A nanobody against a Pseudomonadota lysozyme

The surface that the nanobody covered on this lysozyme ran from a group of polar loops, past the helices beside them, to a pair of strands with exposed hydrophobic side chains. All structures and binding effects described here were computed, and none was measured.

Target sequence: MKISDVGLDHLIKLEGGIQLTRYNDLGKNSGHCTIGVGHLIHKGVCNGIVPSEKPFLKGITVKRAKELLRKDILIAESTIKGSVTSTLNQNQYDALVSFVFNIGGPQFRNSTLLKYLNSKQSNKASDEFLKWNKMTIGGRKIEVKGLTNRRIAEKHLFDMEVK

Starting nanobody sequence: QVQLVESGGGLVQAGGSLRLSCAASGAISGILLMTWFRQAPGKEREFVAAVEVEDGRTTYLPSVKGRFTISRDNAKNTVYLQMSSLKPEDTAVYYCGGLRMRPGPGQRGKFYWGQGTQVTVSS

Co-folded model of the target and the binder:
Amino acid sequence: MKISDVGLDHLIKLEGGIQLTRYNDLGKNSGHCTIGVGHLIHKGVCNGIVPSEKPFLKGITVKRAKELLRKDILIAESTIKGSVTSTLNQNQYDALVSFVFNIGGPQFRNSTLLKYLNSKQSNKASDEFLKWNKMTIGGRKIEVKGLTNRRIAEKHLFDMEVK
Amino acid sequence: QVQLVESGGGLVQAGGSLRLSCAASGAISGILLMTWFRQAPGKEREFVAAVEVEDGRTTYLPSVKGRFTISRDNAKNTVYLQMSSLKPEDTAVYYCGGLRMRPGPGQRGKFYWGQGTQVTVSS
Repeated sequence: MKISDVGLDHLIKLEGGIQLTRYNDLGKNSGHCTIGVGHLIHKGVCNGIVPSEKPFLKGITVKRAKELLRKDILIAESTIKGSVTSTLNQNQYDALVSFVFNIGGPQFRNSTLLKYLNSKQSNKASDEFLKWNKMTIGGRKIEVKGLTNRRIAEKHLFDMEVK
Repeated sequence: QVQLVESGGGLVQAGGSLRLSCAASGAISGILLMTWFRQAPGKEREFVAAVEVEDGRTTYLPSVKGRFTISRDNAKNTVYLQMSSLKPEDTAVYYCGGLRMRPGPGQRGKFYWGQGTQVTVSS
């Protein structure tokens, strides 16, 4: 299976849209040189000199940004294909790609969500999305509304009927 | 970079009040959450309060709820901690913190700390 075009657009919205020129992902003069939909060019700020920046000096098209995103989601798709043993519909698959893209493969492989998927308990798996809404800050798990909103959107897509 | 500068700490008598300020500067767009933590000597940093930038929702450590109020001024990019009914056990270095989310695969937030401001509550 591959992410659908609708699923890709859903992921793009959750990632904050498309940037057609290079930027630093923690703001001016901070973070990592980035383009497209969170595509890492290199660690450290953009400077126009690091060789990996060459293909991006004049910016990119929307089509190119989506091509980069499809390459960047291959790890998430491989994780799902290697871990999920139950049959998924396209909406469930698209939602899981978005989820695994955000939380990463190791966390997904150890999740209760995956356990419910593999025991064919998709309703219980759906509810598990909502639990992935916290970050560890200063030794404490703190709920972050942005993650809650993302999990709600992913759960909604997962639960949608295929037509 | 995001820079966080705390001020307003000092010495206060038990039962007194103090207002801490934290000015945020630099690459502050994309900050989702502003926080206060505290650290007493020989102890781990302890969560005190948080405010969501988008909608102003607040969360408090149970022992300070009703005594401390976190708030923020968007125009000045400043977050406040209004402390009242202070107790000697509130003595600590208070740290401002800010959470910024990063786009891309497997990415999590980046958390920024201020340098801290001392609060001392005498009995």

Residues are numbered sequentially along each chain, not by an antibody scheme. At the start, the binder's CDR3 reached the target's loop residues Asp25, Leu26, His32 and Gly38 and its helical Glu15 and Phe101. CDR3 and the framework shared the target's strand residues Met135, Ile137 and Ile142, while CDR2 met its Lys145. Each step mutated the baseline, meaning the best design up to that point.

Step 1. Introducing P103I, G104P and R108S into the binder sharply lowered its predicted affinity. In the baseline CDR3, Pro103 had packed on target Gly38, the Gly104 backbone had hydrogen-bonded to target Glu15, and Arg108 had no steady contact. The variant could not be placed with confidence. Proline lacks an amide hydrogen and restricts the backbone, so it may have distorted the loop, though the three mutations were not separated.

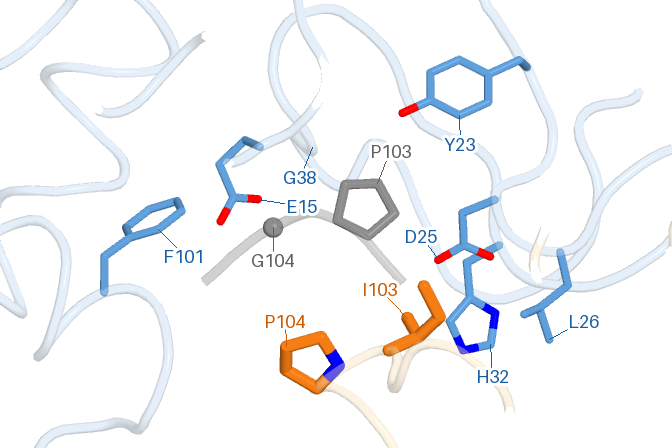
G104P and P103I overlaid on the earlier pose near target Glu15, Gly38 and Phe101, with old side chains gray, new ones orange and target residues blue. The close-ups each come from a single predicted structure, whose polar contacts are dashed; the discussion ignores those that don't recur across predictions.

Step 2. Once K110H was made, the modelled interaction was strengthened, and this variant became the baseline. The CDR3 histidine packed on target Leu26 as the lysine had, while binder Ala27 lost touch with target Gly27. A compact, largely uncharged ring may suit the leucine better than a flexible cation, but the contacts did not show the source of the gain.

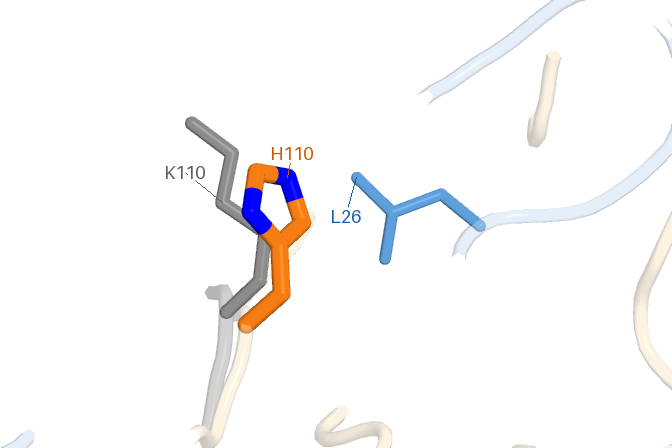
K110H beside target Leu26.

Step 3. Applied to this binder, H110M was predicted to be strongly detrimental. Methionine still packed on target Leu26, so the contacts did not explain the drop. Hydrophobicity alone was apparently not what this position needed, and His110 stayed.

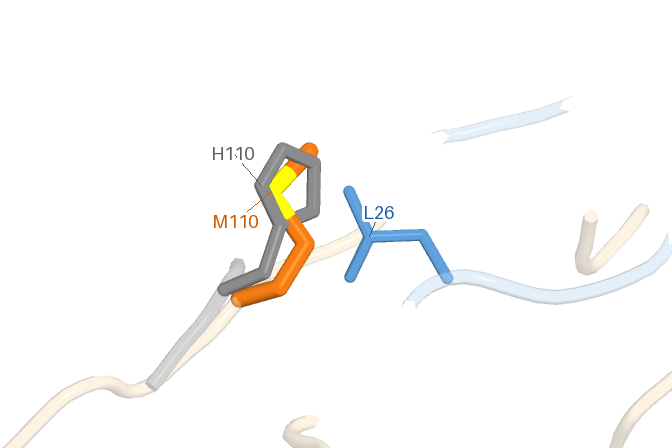
H110M beside target Leu26.

Step 4. G104W was expected to weaken binding severely. The binder's glycine had offered its backbone to target Glu15, and with tryptophan no reliable pose emerged. A large side chain may have crowded this stretch of CDR3 or disfavored a backbone shape that glycine adopts easily.

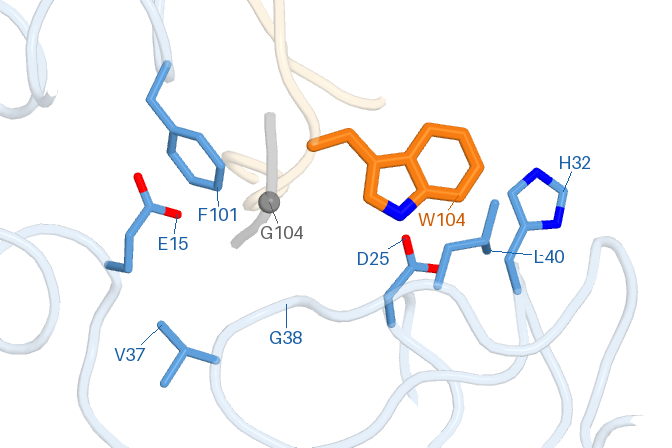
G104W near target Glu15, Asp25, His32, Gly38 and Phe101.

Step 5. Introducing L32M, L99P and F111V greatly reduced the computed affinity. Binder Leu32, in CDR1, had no steady contact, but in CDR3 Leu99 had packed on target Met135 and Val144, and Phe111 on target Ile137. The variant's placement was uncertain. Shrinking both hydrophobic contacts and kinking the base of CDR3 were plausible causes that could not be told apart.

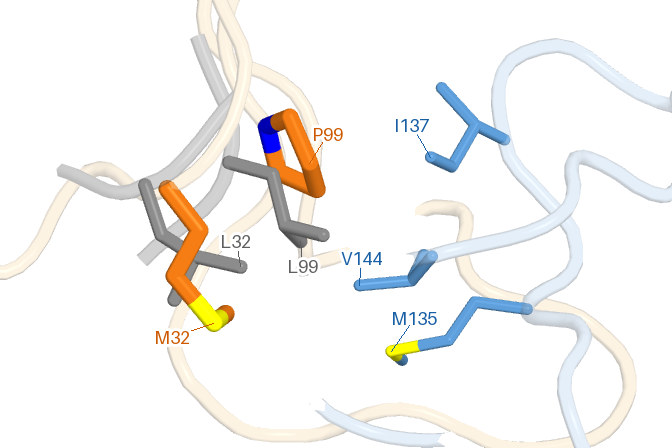
L99P and L32M overlaid on the earlier pose near target Met135, Ile137 and Val144.

Step 6. Once G104V was made, the predicted interaction was badly undermined. As with tryptophan, there was no dependable pose in which to find the backbone hydrogen bond to target Glu15. Valine is much smaller, which suggested that the position needed glycine's backbone freedom or its lack of a side chain.

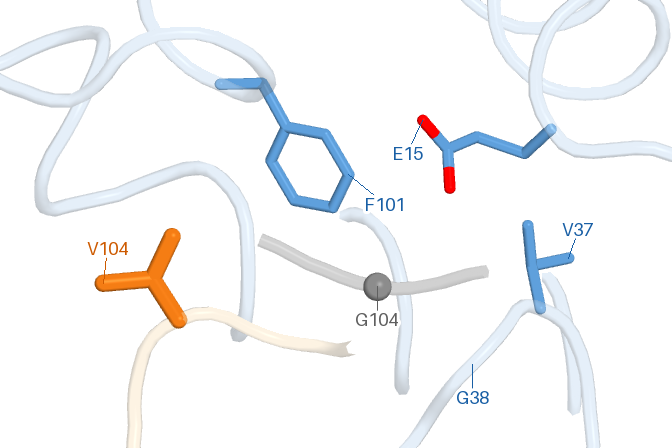
G104V overlaid on the earlier pose near target Glu15, Val37, Gly38 and Phe101.

Step 7. Together, L33N, L99D and G104M were predicted to be highly detrimental, and the complex was not confidently modelled. Binder Leu33, in CDR1, had only grazed target Ile137 and Ile142, while Leu99 had lain against target Met135 and Val144. Polar groups are costly to bury on such a patch, but losing Gly104 and its bond to target Glu15 might have been enough by itself.

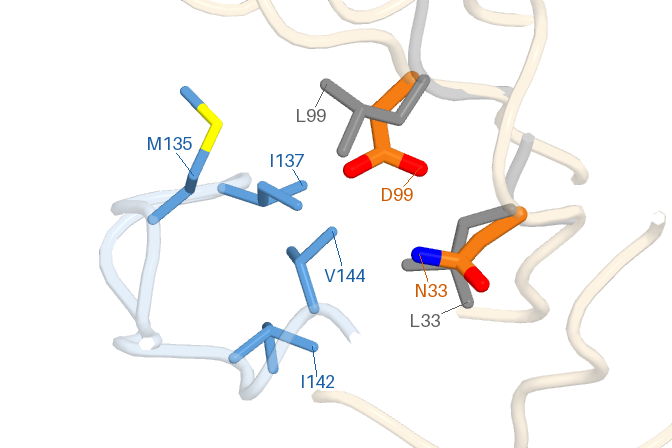
L99D and L33N overlaid on the earlier pose near target Met135, Ile137, Ile142 and Val144.

Step 8. E52D was expected to improve binding and was carried forward. Like the glutamate, the CDR2 aspartate packed on target Lys145 and hydrogen-bonded to its backbone. Binder Leu32 and Leu33 gained packing on target Val144, and framework Phe47 on target Ile137. Binder Asp55 lost its salt bridge to Lys145, and Leu99 left Val144. The shorter acid may have let the nanobody settle closer to the hydrophobic patch while keeping its hydrogen bond.

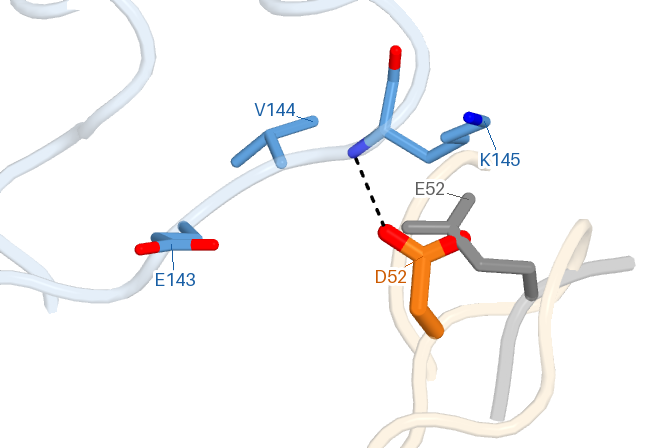
E52D beside target Glu143, Val144 and Lys145.

Step 9. Introducing D52F, T59S and L99A caused a large fall in predicted affinity and left no trustworthy pose. Phenylalanine could not reproduce the hydrogen bond from binder Asp52 to the target's Lys145 backbone. The other mutations trimmed CDR2 Thr59, which had packed on target Ile142, and Leu99, which had packed on target Met135 and Ile137. Any of these could have contributed.

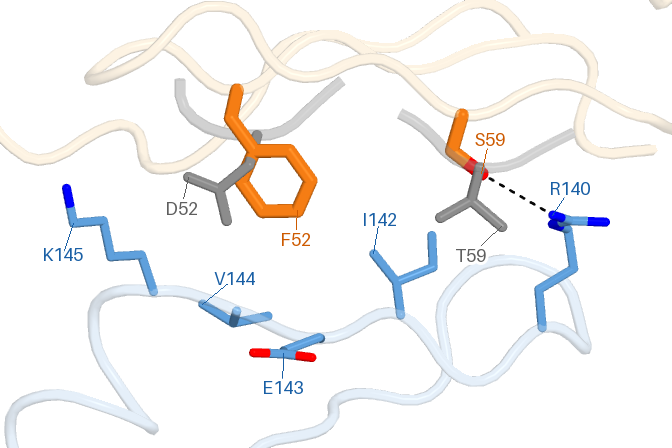
D52F and T59S near target Arg140, Ile142, Val144 and Lys145.

Step 10. Once E54L was made, the modelled interaction was preserved at about the same level, and the baseline did not change. The CDR2 glutamate had packed on target Lys145 and hydrogen-bonded to target Asn149, whereas leucine kept only the packing. The hydrogen bond seemed dispensable, perhaps because leucine could lie along the lysine's hydrocarbon stem instead.

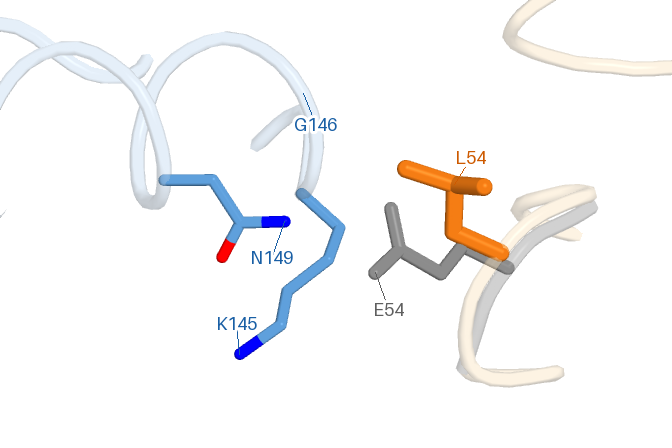
E54L beside target Lys145, Gly146 and Asn149.

Step 11. The combination of E54A, G104R and P105S was predicted to be very detrimental, although it did yield a pose. Binder Ala54 still touched target Lys145 but made no bond to Asn149. Arg104 gave up target Glu15, instead hydrogen-bonding to the backbones of target Gly38 and Phe101 and packing on the latter. Ser105 lost the proline's packing on Phe101 and merely brushed target Asn102. Binder Gly106 and Gln107 lost their backbone bonds to Phe101 and Asn102, and Pro103 left Gly38. New contacts elsewhere, including binder Met101 on target Leu147, evidently did not compensate for the rearranged loop.

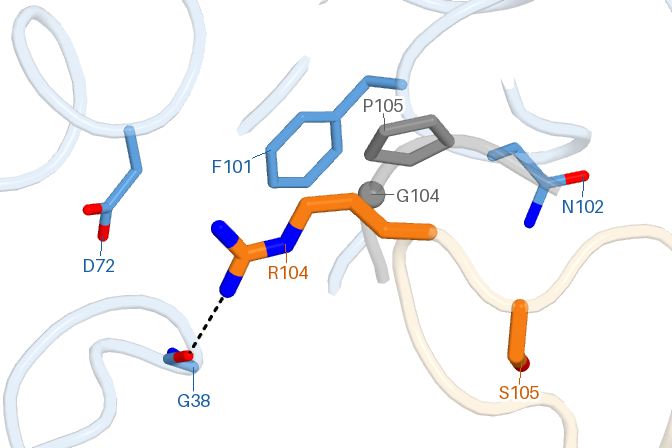
G104R and P105S near target Gly38, Asp72, Phe101 and Asn102, with the old binder overlaid on the new pose.

Step 12. L32E, M101I and Q107L were together expected to improve binding, and they entered the baseline. Binder Glu32 packed on target Val144 as leucine had. In CDR3, Ile101 kept target Met135 and added Leu147. Leu107 gave up the glutamine's side-chain hydrogen bond to target Asn102 but kept the backbone bond, and it packed on Met135 as well as Leu147. Binder Pro103 also reached target Asp25, and Gln1 bonded to target Ser30. A fuller hydrophobic cluster was a reasonable explanation, though no mutation was tested alone.

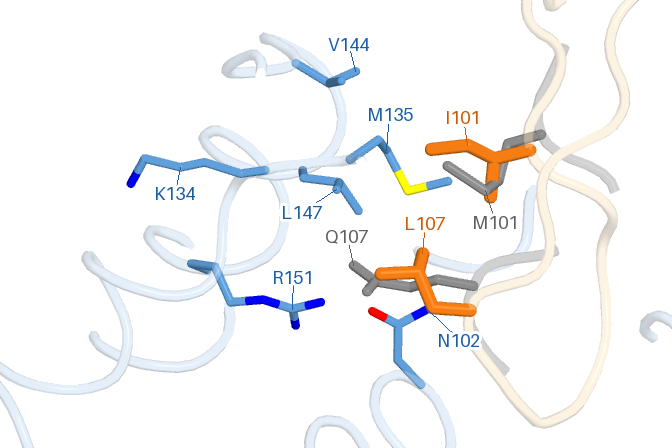
Q107L and M101I near target Asn102, Met135, Val144 and Leu147.

Step 13. Introducing I28D, E54L and F111M raised the predicted affinity, and all three were kept. Binder position 28, in CDR1, had no steady contact before or after. Leu54 again packed on target Lys145 without the bond to Asn149, and Met111 only skimmed target Ile137, where phenylalanine had packed. The backbone of binder Tyr60 gained a hydrogen bond to target Arg140, and binder Arg100 gained one to the target's Asp25 backbone. Binder Gln1 lost target Ser30, and Phe47 lost Ile137. E54L alone had been neutral earlier, and the mutated residues' own contacts did not account for the gain.

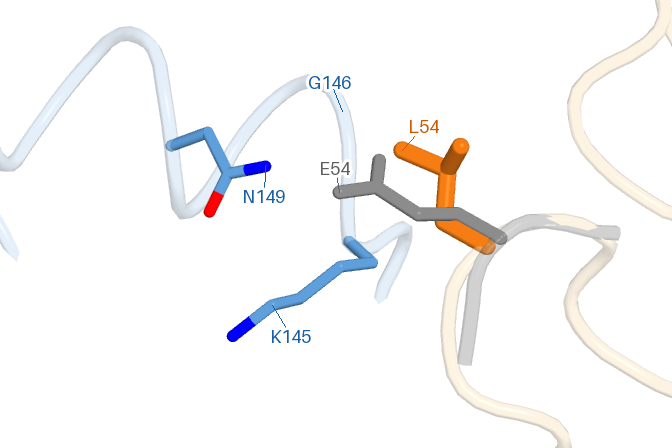
E54L beside target Lys145, Gly146 and Asn149.

Step 14. Once T59I was made, the computed interaction stayed much as in the baseline, so Thr59 was retained. Isoleucine packed on target Ile142 as threonine had, while neighboring binder Tyr60 lost its bond to target Arg140. Either beta-branched side chain seemed adequate.

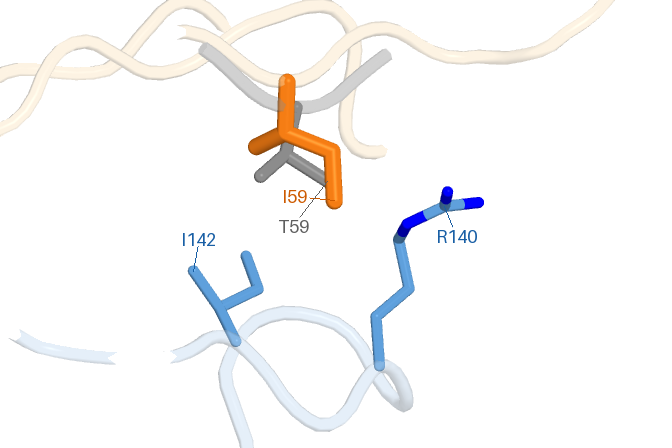
T59I beside target Arg140 and Ile142.

Step 15. Applied together, D52W, P105L and G106D were predicted to be severely detrimental, with no convincing placement on the target. The mutations replaced binder Asp52, which had bonded to the target's Lys145 backbone, and Pro105 and Gly106, which had held target Phe101 through packing and a backbone bond. Crowding in CDR2, a reshaped CDR3 or both could have been responsible.

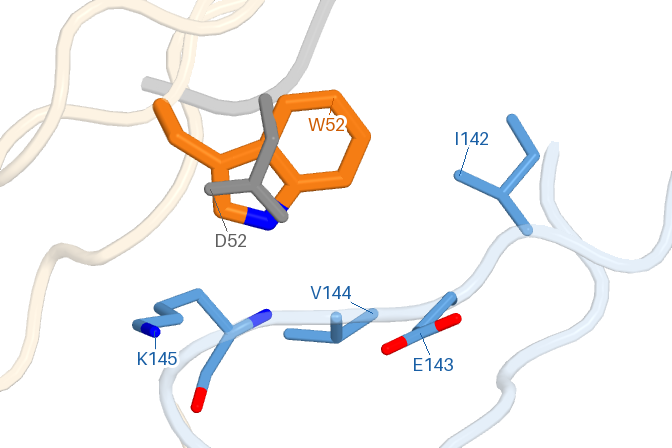
D52W near target Ile142, Glu143, Val144 and Lys145.

The best design was the one from step 13, carrying I28D, L32E, E52D, E54L, M101I, Q107L, K110H and F111M. It had a confidently modelled interface and was predicted to bind far better than the start.

Final nanobody sequence: QVQLVESGGGLVQAGGSLRLSCAASGADSGIELMTWFRQAPGKEREFVAAVDVLDGRTTYLPSVKGRFTISRDNAKNTVYLQMSSLKPEDTAVYYCGGLRIRPGPGLRGHMYWGQGTQVTVSS

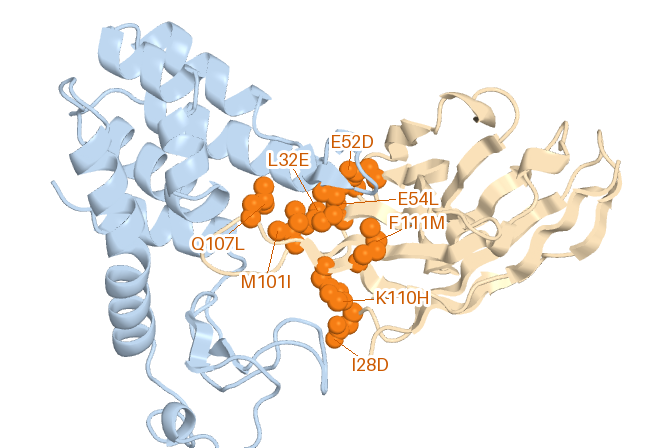
The final complex, with the target pale blue, the binder pale orange and side chains that differ from the start shown as orange spheres.

Overall, the predictions favored a CDR3 that kept Pro103, Gly104, Pro105 and Gly106 against target Gly38, Glu15 and Phe101. Every variant that replaced Gly104 fared far worse. At the target's loops, binder Arg102 retained its salt bridge to Asp25 and hydrogen bond to His32, although it was never varied, and histidine at binder position 110 suited target Leu26 better than lysine or methionine.

The target's Met135, Ile137 and Leu147 were best matched by aliphatic side chains at binder positions 99, 101 and 107, with framework Phe37 and Phe47 covering the neighboring strand surface. At the target's Lys145 backbone, the predictions favored a short acid at binder position 52, while positions 54 and 59 tolerated more hydrophobic residues. They argued against aromatics at 52, proline, aspartate or alanine at 99, and replacing Pro105, though these were tested only alongside other mutations.